Tuning a nanobody against a bacterial RNA pseudouridylate synthase

Target sequence: MAYDKAYKVLAKQEGISNSKAKELIDKGLVRAQGKKVLIARGEIDINTKFSVKDVADVKVIFQDNDILAVNKPAFLTSDEIAKKYPKAIMLNRLDKETSGVMLFAKNEEFQKKAIKEFKSNNVYKEYVAIVDGKVIDEIEIDKPILTTKDRGQAKSKVDKKGKPAKTTVYPMFVEGNKSKVRVVIDTGRTHQIRVHLNYIGLPIIGDTIYGKPVANINRVLLHSKRTKIFDYDFEAVEPREFKVYDFN

Starting nanobody: EVQLVESGGGLVEAGGSLRLSCVASGLTSNIKVMAWFRQVPGQEREFVSHIYRRDGYTYYADSVKGRFTISRDNAKNAMYLQMNELKPDDTAVYYCAAQEYLKSKARGGDVKKFWGQGTQVTVSS

The site on this RNA pseudouridylate synthase spans strands and loops. Target residues I136, P171, M172, F173 and V174 offer a nonpolar surface, accompanied by charged residues such as E126, D137, E138, K180, R182 and E238. The nanobody meets it mainly through CDR2, CDR3 and nearby framework. Numbering runs sequentially along each chain, without an antibody scheme. All structures and binding effects here are computed, and none is measured. Every swap is in the nanobody and is made on the best design so far.

Nanobody Y52 in CDR2 hydrogen-bonds to target E138 and rests against Y170 and P171, while K113 in CDR3 grazes target V174. Does Y52L with K113H reduce binding?

Prediction: Yes, sharply. The variant has no reliable docked position. A purely nonpolar leucine may be a poor neighbour for the acidic E138, though K113H could also contribute.

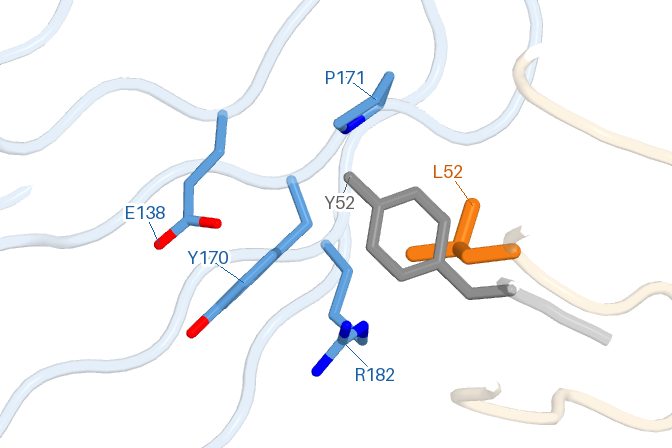
Y52L near target E138, Y170 and P171, with the old side chain gray, the new one orange and target residues blue. Each close-up shows one of several predicted models, with close polar atoms joined by dashes; the description keeps to bonds found in a majority of the models.

In CDR2, H50 and Y59 both lie against target M172 and F173, and Y59 hydrogen-bonds to target K180 and E238. Where does the H50F, Y59H variant stand relative to the best design so far?

Prediction: Behind it. F50 keeps both contacts, whereas H59 holds on to M172 and E238 but loses F173 and K180. Despite new contacts elsewhere, the shorter reach of histidine probably costs the variant.

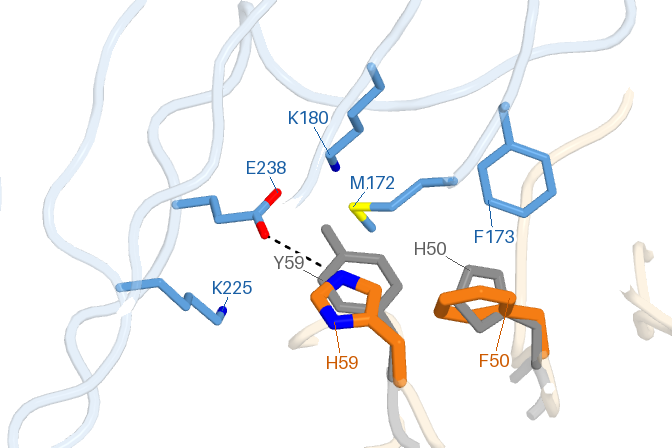
Y59H and H50F with target M172, F173, K180 and E238.

Y57 in CDR2 hydrogen-bonds to target E126 and leans on R182, and Q99 in CDR3 brushes target M172, F173 and V174. Claim: Y57Q with Q99F makes a better binder. Agree or disagree?

Prediction: Disagree; it binds far worse, with no dependable pose. Glutamine can hydrogen-bond but has no ring to lay against arginine. That loss, the added bulk at 99, or both may be responsible.

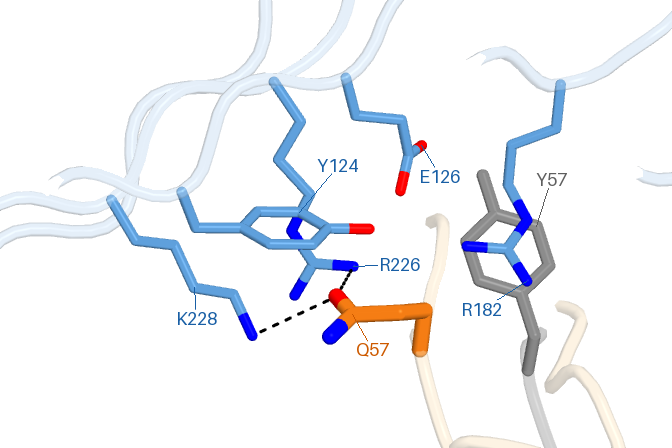
Y57Q beside target E126 and R182.

D55 in CDR2 forms a salt bridge with target R182, close to where Y52 meets target E138. Which binds more tightly, the Y52I, D55S variant or the best design so far?

Prediction: The best design so far, by a wide margin. The variant's placement is uncertain. Serine cannot supply the negative charge, and isoleucine offers E138 no polar partner, so either could matter.

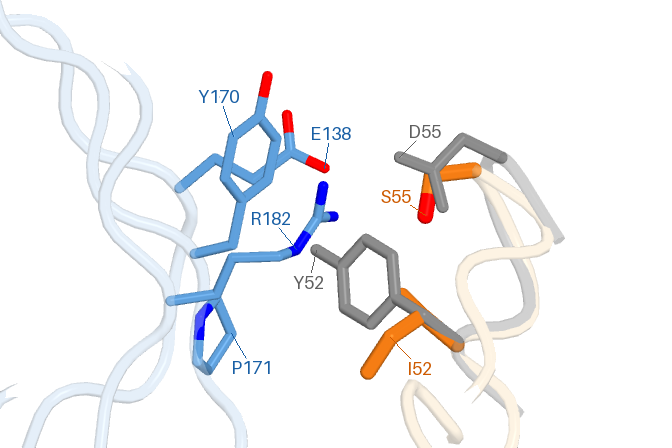
Y52I and D55S, laid onto the earlier design's pose, with target E138, Y170, P171 and R182.

Y101 in CDR3 sits against target I136 and P171 and hydrogen-bonds to the M172 backbone. How does Y101I, together with Y52F at the E138 contact, affect recognition?

Prediction: Recognition suffers badly, and no convincing complex emerges. Position 52 keeps its ring but loses its polar tip, while 101 loses a flat face that plausibly suits the nonpolar patch.

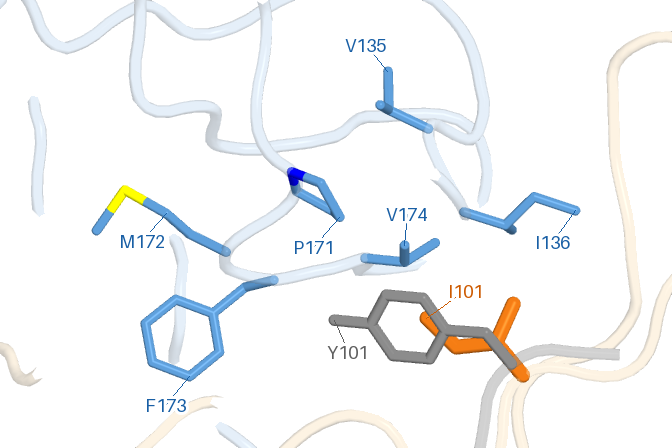
Y101I among target I136, P171 and M172.

Y59 and Y101 both contact the nonpolar stretch around target M172. Does Y59E with Y101E reduce binding?

Prediction: Yes, severely, leaving no trustworthy pose. Burying charges against nonpolar surface is generally costly, and E59 might also repel target E238.

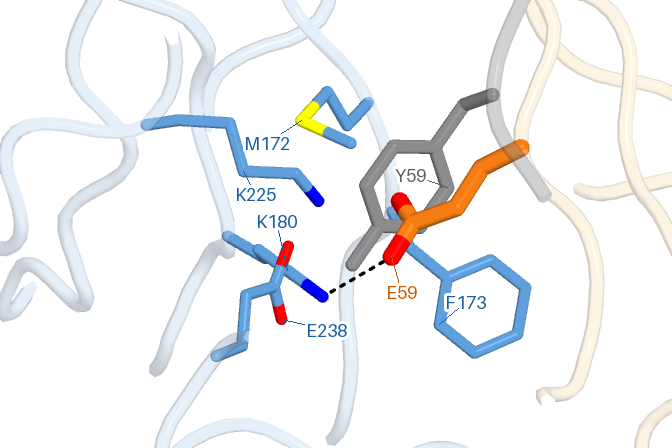
Y59E with target M172, F173, K180 and E238.

Y52 hydrogen-bonds to target E138, and Y59 to target K180 and E238. Where does the Y52M, Y59F variant stand against the best design so far?

Prediction: Far behind, without a settled binding position. Both swaps remove a hydroxyl next to charged target residues, which may leave those charges poorly partnered. The starting nanobody remains the best design so far.

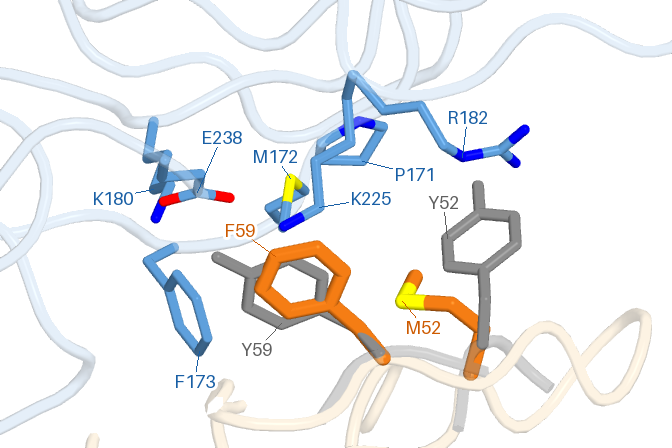
Y59F and Y52M near target P171, M172, F173, K180 and E238.

Y52 touches target E138, Y170 and P171, while Q99 only skims target M172 to V174. Claim: Y52R with Q99K makes a better binder. Agree or disagree?

Prediction: Agree, it binds better, and both swaps carry forward. R52 forms a salt bridge with E138, although it also approaches the like charge of target R182. K99 hydrogen-bonds to the backbone of target N248, and nanobody D110 gains a salt bridge with target K134. These polar links may explain the gain, but neither swap can claim it alone.

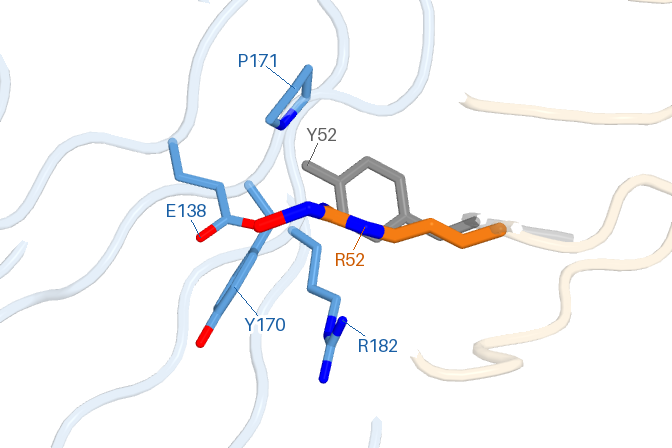
Y52R with target E138, Y170, P171 and R182.

R52 now pairs with target E138 near R182, and A106 in CDR3 has no lasting target contact. Which binds more tightly, the R52N, A106G variant or the best design so far?

Prediction: The variant, so both swaps are kept. Neither new residue touches the target consistently, and the contacts do not explain the gain. Relief of repulsion from R182 or a more flexible CDR3 might help. The salt bridge from position 52 appears dispensable.

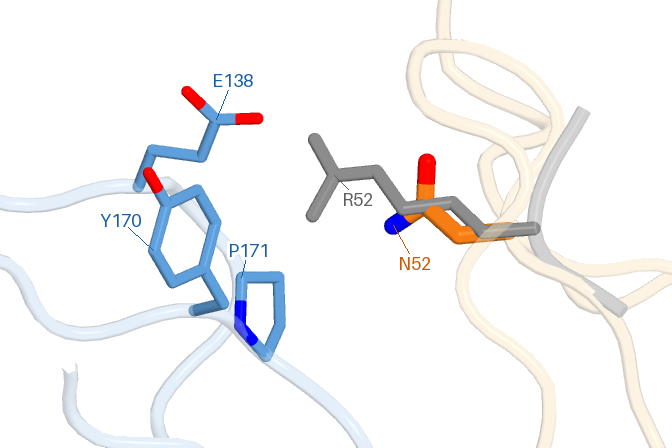
R52N near target E138, Y170 and P171.

In CDR3, K99 hydrogen-bonds to the backbone of target N248, and R107 forms a salt bridge with target D132. What does K99Y with R107K do to recognition?

Prediction: Recognition suffers greatly, and the swaps are dropped. Both positions lose steady contact. Nanobody K113 picks up target E175 and N248, but nanobody E44 comes near the like-charged target D246. The two lost links are a likely cause, even though 107 stays positive.

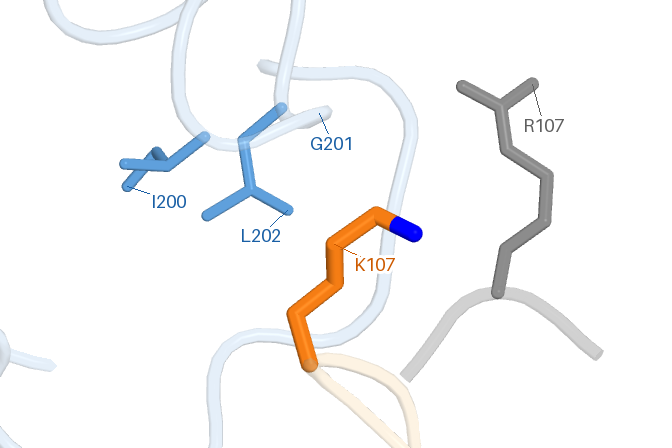
R107K, with the old binder laid onto the new pose, near target I200, G201 and L202.

Y101 covers target I136 and P171 and bonds to the M172 backbone, while its CDR3 neighbour L102 just reaches I136. Does Y101F with L102Y reduce binding?

Prediction: No, it increases it, and this becomes the best design so far. F101 gives up the hydrogen bond but nestles against I136, P171 and M172. Y102 still only grazes I136. The ring at 101 seems to matter more than its hydroxyl, although the gain belongs to the pair.

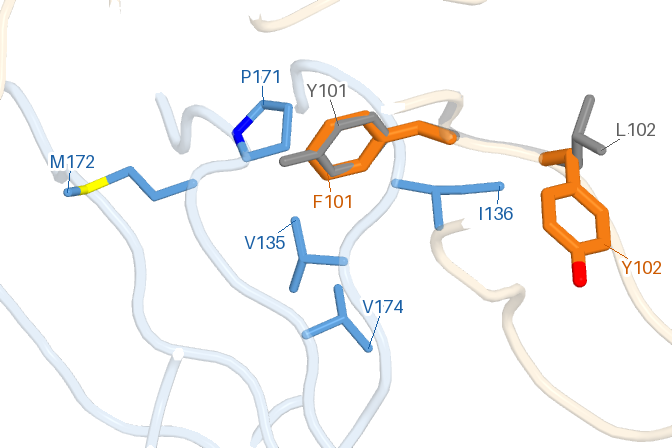
Y101F and L102Y with target I136, P171 and M172.

In CDR3, K103 rests on target I136, and the backbone of G109 hydrogen-bonds to target K134. Where does the K103N, G109Y variant stand relative to the best design so far?

Prediction: Far behind, with no credible docking. Tyrosine may crowd the loop or disturb a backbone shape that glycine allows, and asparagine has less carbon chain to offer I136.

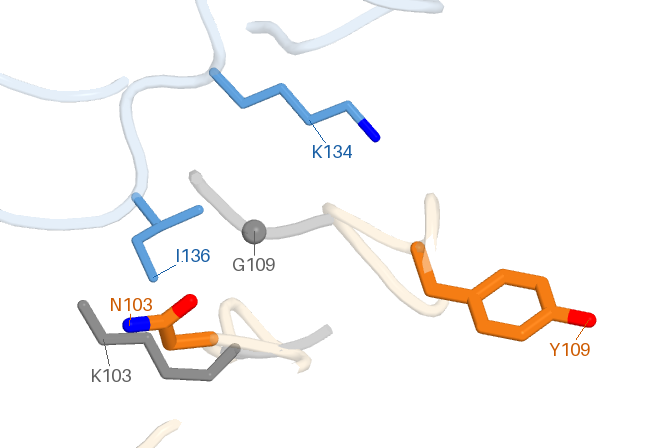
G109Y and K103N, laid onto the earlier design's pose, beside target K134 and I136.

Y59 spans target M172, F173, K180 and E238, and F101 lies on target I136, P171 and M172. Claim: Y59I with F101K makes a better binder. Agree or disagree?

Prediction: Disagree; it binds much worse and finds no reliable pose. Two aromatic faces disappear, along with the hydroxyl at 59, and a charge is probably unwelcome in the nonpolar surroundings of 101.

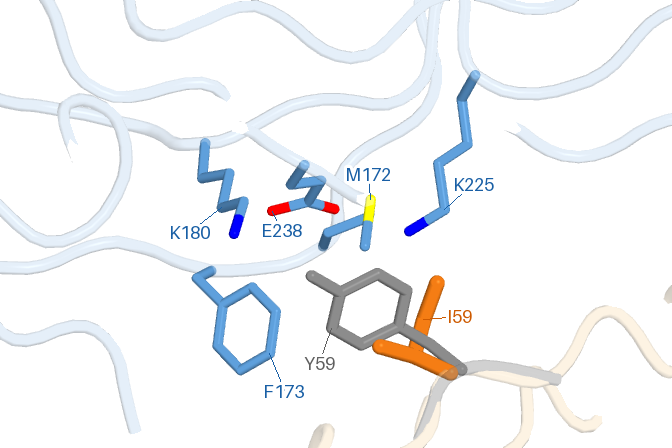
Y59I, laid onto the earlier design's pose, with target M172, F173, K180 and E238.

Y59 combines packing with hydrogen bonds to target K180 and E238, and K103 leans on target I136. Which binds more tightly, the Y59W, K103W variant or the best design so far?

Prediction: The best design so far, by a large margin. W59 retains the packing and adds target V128 and K225, but makes neither hydrogen bond. W103 still touches I136. Extra bulk apparently cannot replace those polar links, though the swap at 103 may share the blame.

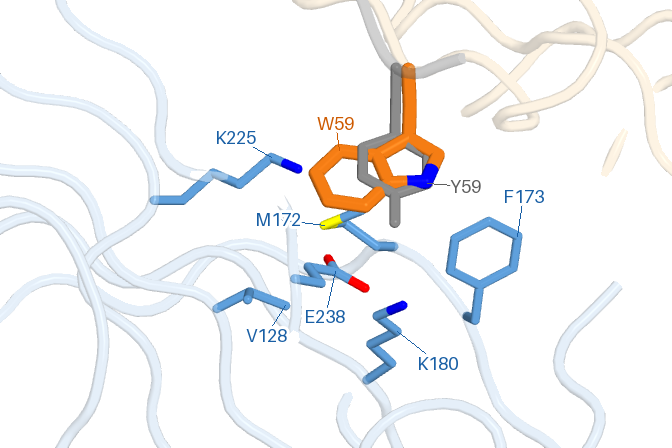
Y59W among target V128, M172, F173, K180, K225 and E238.

The best design overall carries Y52N, Q99K, Y101F, L102Y and A106G. It is predicted to bind far better than the starting nanobody, with a confidently modelled interface.

Final nanobody: EVQLVESGGGLVEAGGSLRLSCVASGLTSNIKVMAWFRQVPGQEREFVSHINRRDGYTYYADSVKGRFTISRDNAKNAMYLQMNELKPDDTAVYYCAAKEFYKSKGRGGDVKKFWGQGTQVTVSS

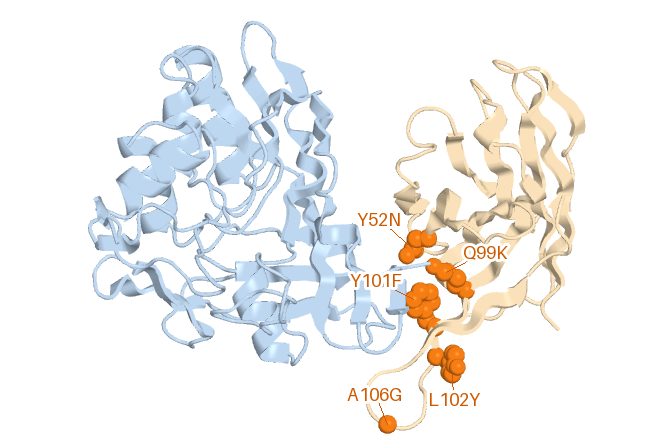
The final complex, with the target pale blue, the nanobody pale orange and the changed side chains as orange spheres.

What does this target want from a binder? The predictions favor aromatic cover for its nonpolar patch: nanobody F47, H50 and Y59 over target F173, and F101 over target I136, P171 and M172. Tyrosine looks best at 59, where it also bonds to target K180 and E238, and every variant replacing it falls behind.

Around that core, the predictions favor matched polar partners. Nanobody K32, R54, D55, D62 and K65 pair with target D137, E138, R182, K243 and E235, respectively. Y57 bonds to target E126, K99 reaches the backbone of target N248, and G109 links to target K134. Position 52 does well with a polar residue and needs no direct contact.

The predictions argue against purely nonpolar residues at 52, nonaromatic ones at 101, rings at 99 and bulk at 109. Because every variant carries two swaps, these preferences remain inferences from pairs.